# Fitting a minibinder to a recombinase catalytic domain

How can a small protein grip a surface that mixes opposite charges with exposed hydrophobic side chains? That is the problem posed by this site on a resolvase/invertase-type recombinase catalytic domain-containing protein from Clostridia. Any effects on binding described here may be plausible, but both they and the structures are computed, not measured.

Target sequence: MKAVLYCRVDGPQTSFALDAIKGQQLYLMDFAKKNNMEIAGIYLDVGYHGRTMDRPGLQSVMQAVKEGNADVILVTNYNRLYRGRFPKELQELPVVSLKEQSRKRERGGKEHDI

Starting binder, 84 residues: GLKDKEDRKVIKKGLKIVRKYQKTGILDKKALAKVAKKIRKISKKHPGETSEKLRIAWRMLDNLKDAPSDETAEDAIDILELLL

Backbone model:
């Protein structure tokens, strides 16, 4: 199983924003390792709000799935991918969230909760 | 994750404080500062990546204390969970 890791923080690129991104990345890498996933790529959006599709890292993970270069998109929680209700373009993506949480549209659900 | 039982208790206390903030909007800043200080002390006992994770953790808790926000709380949860 090939995974792409997606990390996002809003706000400017400060030392705290970089710490937060590193924390997400490390958590996702640890999860992928423990679940025997191949990491096909790591994509970061720093200084982007979670309510816009206009994010280069987000577009890259969408493209990686479309091209068959990734089987899943890993996020620490669904809000990293999009805050609030997922737009249509994101609803069909194979997203795996490390956290269980309520959301307006469940994505991927319990594909064995990896 | 961390193996030492007492160190894990410190991380779990940090998680409890941050999760309470997420649910209620109430942040116990004094308790959070104590946890951050303890995590900083723990970080000095570890080399390499473990020390880096602990440093990110205590810096994130300090940031949450000084400027509470939902995004910073989510960031703190991520690194604290990774440490367990």
């Amino acid at each position: 199983m090939k995974a792409v890791l997606y990390c996002r923080v809003d706000g400017p690129q400060t030392s705290f924003a970089l710490d937060a991104i590193k924390g997400q990345q490390l958590y996702l890498m640890d999860f992928a390792k423990k679940n025997n996933m191949e990491i096909a790529g790591i994509y970061l959006d720093v200084g982007y709000h979670g309510r816009t599709m206009d994010r280069p890292g987000l577009q890259s993970v969408m493209q990686a799935v479309k091209e068959g270069n990734a089987d899943v998109i890993l996020v620490t929680n669904y809000n990293r991918l999009y805050r609030g209700r997922f737009p249509k373009e994101l609803q069909e993506l194979p997203v795996v969230s490390l956290k269980e949480q309520s959301r307006k549209r469940e994505r991927g659900g319990k594909e064995h909760d990896i | 994750g961390l193996k030492d039982k007492e160190d894990r208790k410190v991380i779990k206390k940090g998680l409890k404080i941050v999760r309470k903030y997420q649910k209620t909007g109430i942040l116990d800043k004094k308790a959070l500062a104590k946890v951050a200080k303890k995590i900083r002390k723990i970080s000095k006992k570890h080399p390499g990546e473990t020390s880096e994770k602990l440093r990110i953790a205590w810096r994130m808790l300090d940031n949450l204390k000084d400027a509470p926000s939902d995004e910073t709380a989510e960031d703190a949860i991520d690194i604290l969970e990774l440490l367990l």

The binder's helix 3 lies against the target's F16, D19, A20 and K22. Its acidic helix 4 faces the target's R8, R80 and R83 and extends to L26 and Y27. Each step swaps binder residues in the template, meaning the best design so far, and is judged against it.

## Step 1

Binder E49 only grazes target L26. What does the swap E49L do?

The modelled interaction gets much weaker, and the template stays. The leucine does pack against L26, so the contacts leave the loss unexplained.

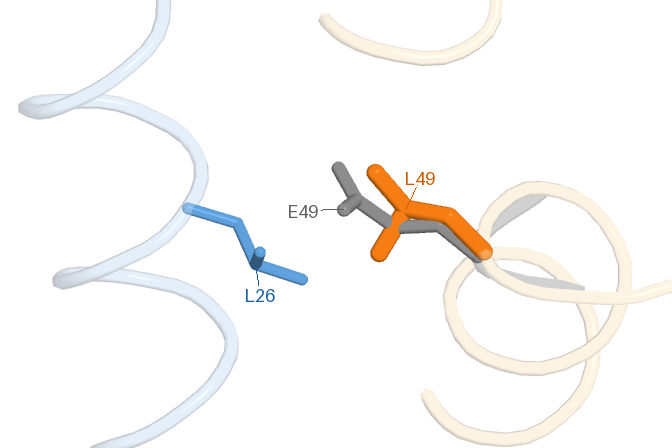
E49L beside target L26, with the old side chain gray, the new one orange and target residues blue. Dashes in these pictures mark polar contacts in a single prediction; the discussion ignores those that don't recur across predictions.

## Step 2

Binder N63 rests on target F16, while binder E74 hydrogen-bonds to target N79 and forms salt bridges with R80 and R83. How do N63K and E74S fare together?

The variant is predicted to bind more weakly and is dropped. K63 still meets F16, but S74 exchanges the glutamate's contacts for a hydrogen bond to target N77. Lost charge pairing may contribute, though neither swap is tested alone.

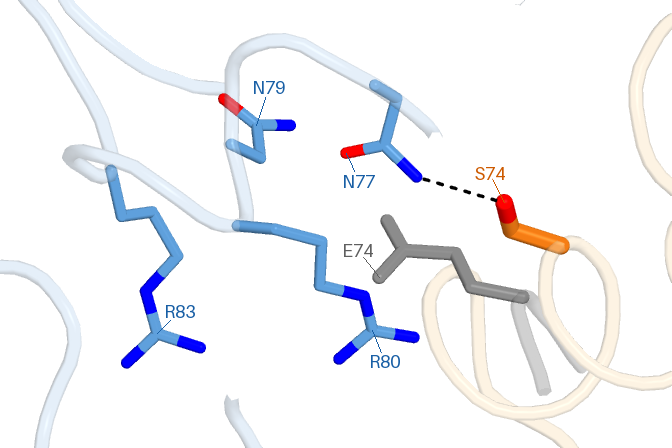
E74S with target N77, N79, R80 and R83.

## Step 3

Binder K53 brushes target L26, R55 pairs with target D19, and N63 touches F16. Binder D78 packs on target Y27 and T76, hydrogen-bonds to T76 and pairs with R80. What follows from K53E, R55K, N63F and D78N?

Predicted binding is about unchanged, so the template stands. E53 and F63 keep the same neighbours, while K55 has no lasting contact. N78 retains the packing but gives up the salt bridge and hydrogen-bonds to target K99 instead. Gains and losses may cancel.

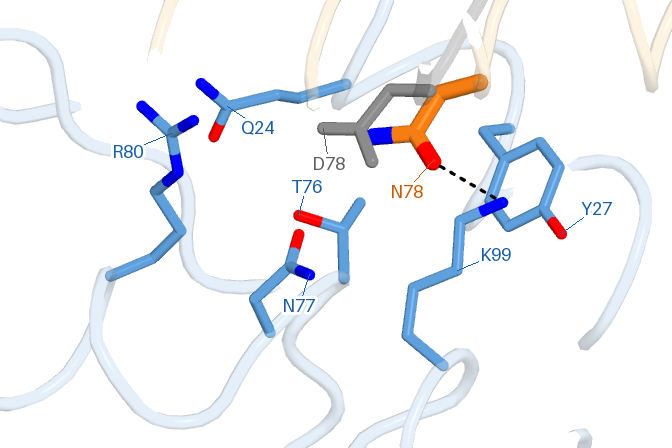
D78N with target Q24, Y27, T76, N77, R80 and K99.

## Step 4

Binder I56 lies on target D19 and K22, and binder L82 on target L26, Y27 and D30. Binder E74 and D78 both pair with target R80. What happens with I56Y, E74Q, D78V and L82F?

The modelled interaction weakens, and the swaps are discarded. Y56 also reaches L26, F82 keeps the leucine's neighbours, Q74 hydrogen-bonds to target N79 and R80, and V78 only packs. The added packing may not repay the salt bridges that neutral side chains cannot make.

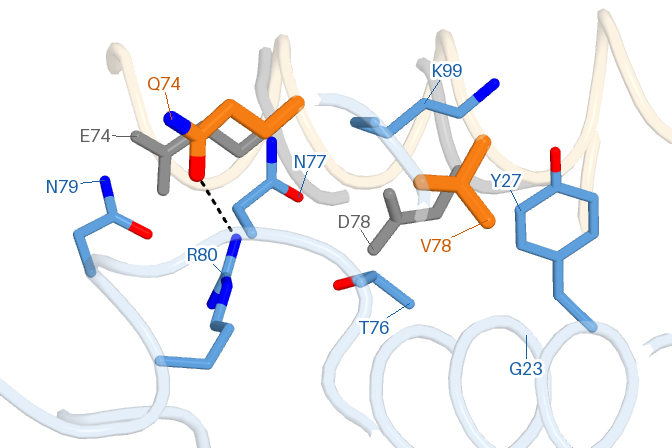
D78V and E74Q with target G23, Y27, T76, N77, N79, R80 and K99.

## Step 5

Binder R59 hydrogen-bonds to target S15 and pairs with D19. Binder E71 bridges to target R8 and R83 but sits against the like-charged D10. What is the effect of R59H with E71D?

This design is predicted to bind more tightly and becomes the template. H59 hydrogen-bonds to D19 and packs on target F16, as binder M60 and T72 now do too. The shorter D71 keeps R83, loses R8 and no longer presses on D10, though it remains nearby. Better cover for the F16 ring is a plausible reason, but the swaps cannot be separated.

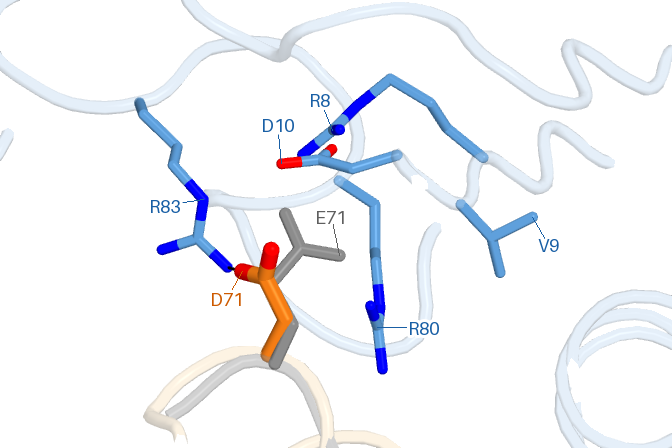
E71D with target R8, V9, D10, R80 and R83.

## Step 6

Binder E52 skims target K22, I56 packs on target D19 and K22, and T72 on F16. Binder D78 now pairs with both target R80 and K99. Where do E52Y, I56R, T72V and D78L lead?

Predicted binding is far weaker, with no reliable placement of the binder, and the template stays. Leucine cannot replace the charge pairing at 78, and R56 might repel K22, but both explanations are conjecture.

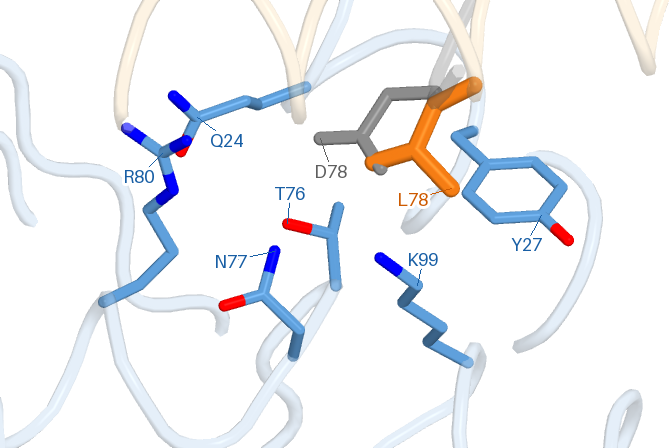
D78L with target Q24, Y27, T76, N77, R80 and K99.

## Step 7

Binder E52 and K53 hardly meet the target. Binder D75 touches target A20, hydrogen-bonds to Q24 and pairs with R80, while binder E81 engages target Y27 and K99. What do E52T, K53R, D75L and E81N do?

They greatly weaken the modelled interaction and are set aside. No dependable bound arrangement emerges. Leucine at 75 has no polar group to offer Q24 or R80, which is one possible cause among several.

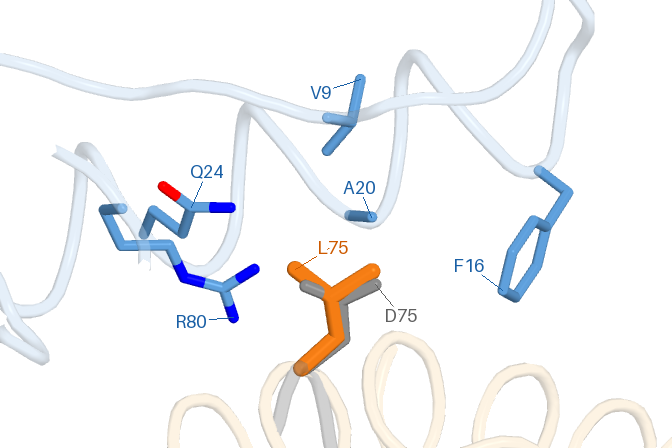
D75L, laid onto the template's pose, with target V9, F16, A20, Q24 and R80.

## Step 8

Binder M60 covers target F16, D19 and A20, and binder L82 sits on target L26, Y27 and D30. How does the pair M60R and L82I compare?

It is predicted to bind much more weakly, and its position on the target is uncertain. The template stays. Arginine may carry charge into a largely nonpolar contact, or isoleucine's branching may suit the helix less well.

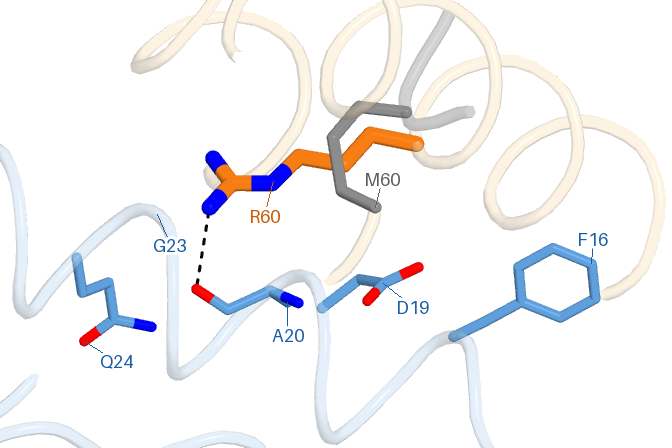
M60R with target F16, D19, A20, G23 and Q24.

## Step 9

Binder E74 hydrogen-bonds to target N79 and forms salt bridges with R80 and R83. What does E74H do alone?

The modelled interaction gets stronger, and H74 joins the template. The histidine itself only brushes target N77 and R80. However, binder D71 now packs and pairs with R80, and binder H59 reaches target S15. The benefit therefore seems indirect, perhaps because a neighbouring acid takes over R80.

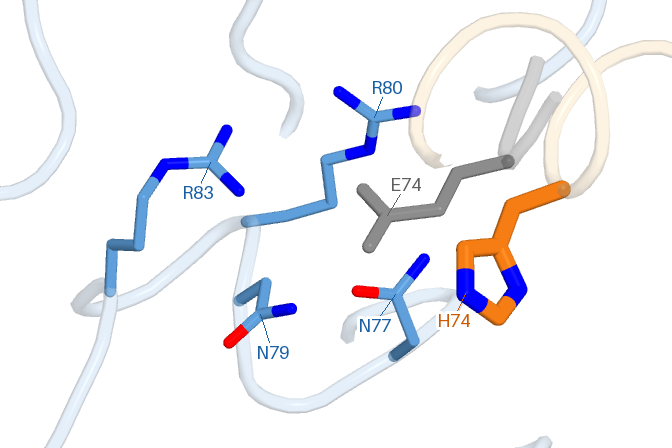
E74H with target N77, N79, R80 and R83.

## Step 10

Binder H59 packs on target S15 and F16 and hydrogen-bonds to D19. What happens when H59R restores the original arginine?

The variant is predicted to bind far more weakly, so H59 stays. R59 pairs with D19 but loses the packing, and binder R55 loses its own salt bridge to D19. In this setting, the arginine seems to displace its neighbour while leaving F16 less covered.

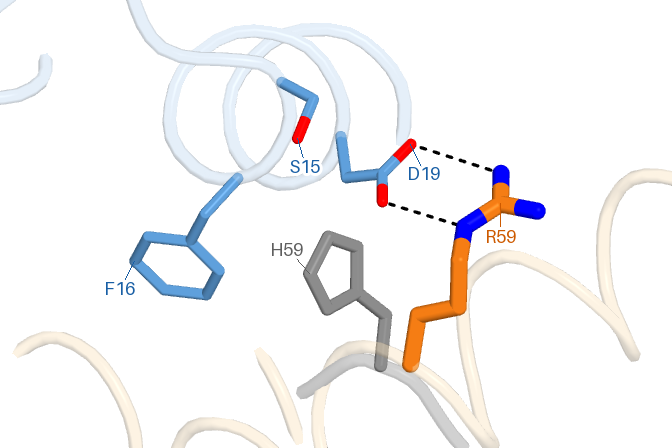
H59R with target S15, F16 and D19.

## Step 11

Binder H74 lightly touches target N77 and R80, and binder L82 packs on target L26, Y27 and D30. What comes of H74E with L82F?

The modelled interaction gets weaker, leaving the template in place. E74 regains target N79 and R83, and F82 has the same neighbours as leucine. Binder D71, however, loses R80 and presses on the acidic target D10. That fits the reading of step 9, although F82 may share responsibility.

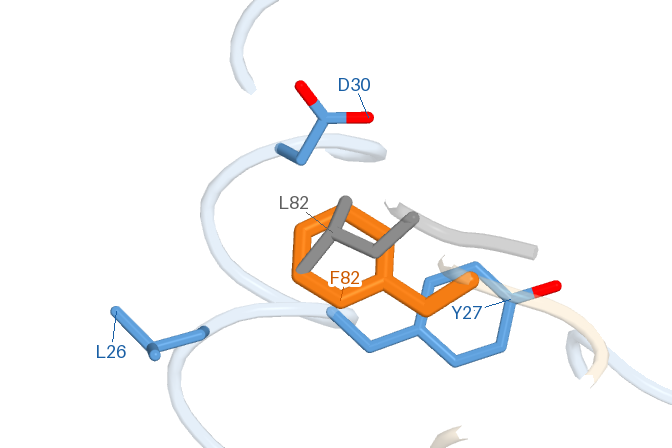
L82F with target L26, Y27 and D30.

## Step 12

Binder M60 and T72 both touch target F16, E52 grazes target K22, and E81 hydrogen-bonds to target Y27 and pairs with K99. What results from E52I, M60V, T72N and E81R?

Predicted binding falls sharply, no trustworthy complex forms, and the swaps are dropped. Valine may be too short to replace methionine, and R81 would bring positive charge toward K99.

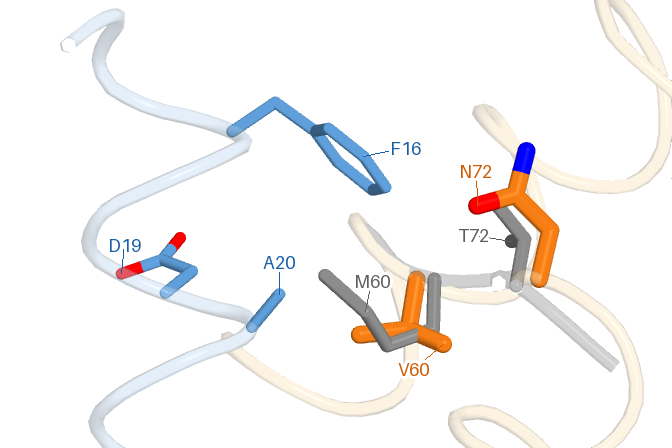
M60V and T72N, laid onto the template's pose, with target F16, D19 and A20.

## Step 13

Binder D71 pairs with target R80 and R83, and binder D75 engages target Q24 and R80. Binder E52 and H74 make only glancing contact. How do E52R, D71N, H74N and D75F fare?

The modelled interaction becomes far weaker, with no convincing docking, and the template holds. Removing both acids probably leaves the target's arginines short of partners, and phenylalanine may be too bulky at 75.

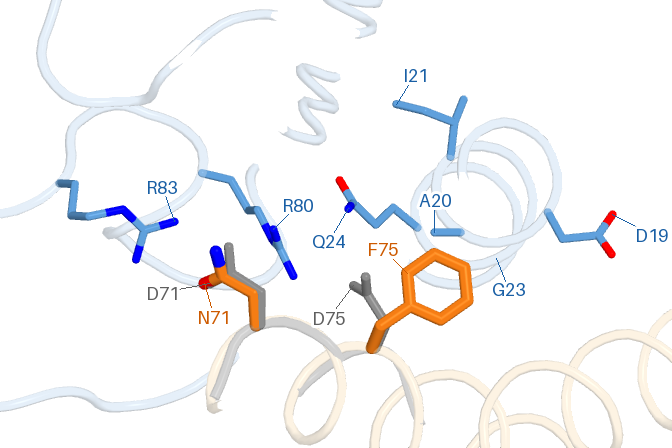
D75F and D71N, laid onto the template's pose, with target D19, A20, I21, G23, Q24, R80 and R83.

## Step 14

Binder E49 skims target L26, R55 pairs with target D19, M60 covers F16 and A20, and L82 rests on L26, Y27 and D30. What do E49T, R55D, M60N and L82K bring?

This variant is predicted to bind much more weakly and is rejected. Its placement is unresolved, but D55 would plausibly repel D19, and both hydrophobic packing residues turn polar.

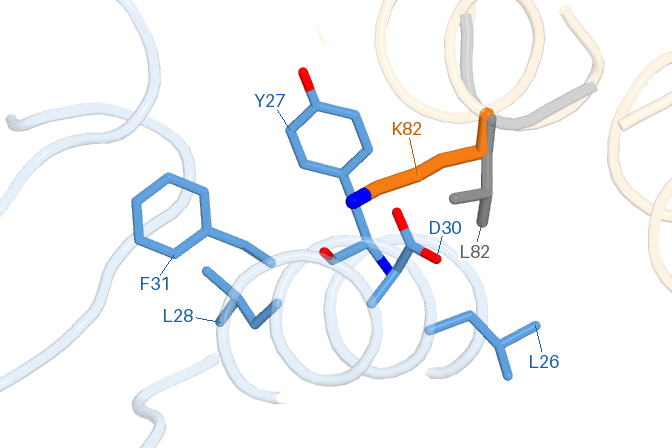
L82K, laid onto the template's pose, with target L26, Y27, L28, D30 and F31.

## Step 15

Binder H59 contacts target S15, F16 and D19, while binder H74 barely meets the target. Binder D71 pairs with target R80 and R83, and binder D75 with R80, besides hydrogen-bonding to Q24. What follows from H59R, D71E, H74E and D75N?

The design is predicted to bind more tightly and becomes the template. R59 hydrogen-bonds to S15, pairs with D19 and, unlike in step 10, packs on F16. E71 bridges to target R8, R80 and R83 and hydrogen-bonds to the D10 backbone. E74 engages target N79 and R83, N75 packs on target A20 and hydrogen-bonds to R80, and binder D78 pairs with R80.

The swaps at 59, 71 and 74 restore starting residues, so comparison with the start isolates D75N. A neutral amide may ease crowding among the binder's acids while preserving a polar link to R80.

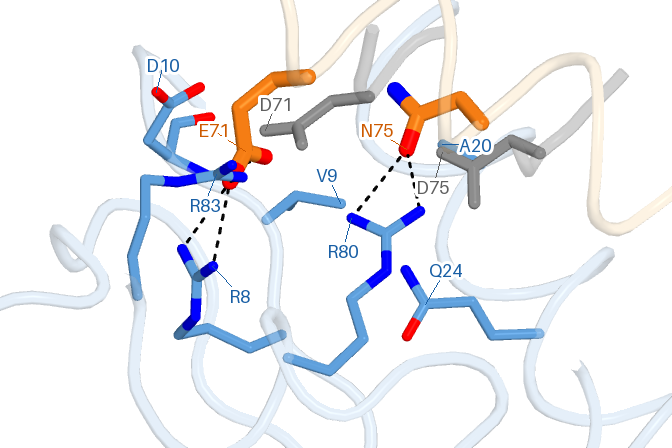
D71E and D75N with target R8, V9, D10, A20, Q24, R80 and R83.

## Step 16

Binder R55 and R59 both pair with target D19, and R59 also contacts S15 and F16. What is the effect of R55V with R59V?

The modelled interaction weakens greatly, the binder has no well-defined position, and the template stays. Valine offers neither charge nor hydrogen bonds, so D19 probably loses both partners.

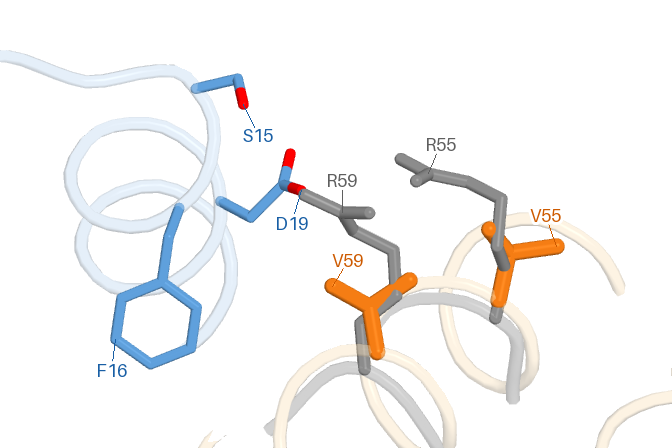
R59V and R55V with target S15, F16 and D19.

## What the predictions favor

The best design comes from step 15. It differs from the start only by D75N, yet is predicted to bind far more tightly, with a confidently modelled interface.

Final binder: GLKDKEDRKVIKKGLKIVRKYQKTGILDKKALAKVAKKIRKISKKHPGETSEKLRIAWRMLDNLKDAPSDETAENAIDILELLL

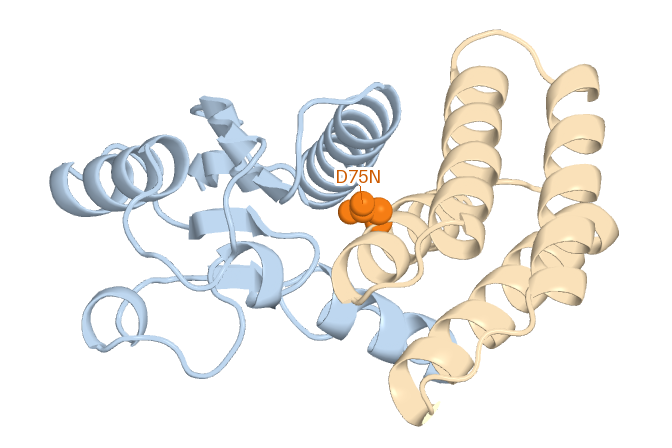
The final complex, with the target pale blue, the binder pale orange and the side chain that differs from the start as orange spheres.

On binder helix 3, the predictions favor polar partners for target D19 and packing around target F16 and A20. Arginines at 55 and 59 supply the first, while M60, helped by R59 and N63, supplies the second. Histidine also serves at 59, where the preference depends on the rest of the interface.

On helix 4, they favor acids at 71, 74 and 78 facing the target's arginines, with a small, neutral hydrogen-bonding residue at 75. More negative charge is not always preferred, as both E74H and D75N show. Binder E81 and L82 complete the interface, with a hydrogen bond to target Y27 and packing on L26 and Y27.

The predictions argue against leucine at 49. More tentatively, because these swaps come in groups, they discourage stripping D19 of its partners, replacing M60 or L82, and putting hydrophobic side chains at 75 or 78.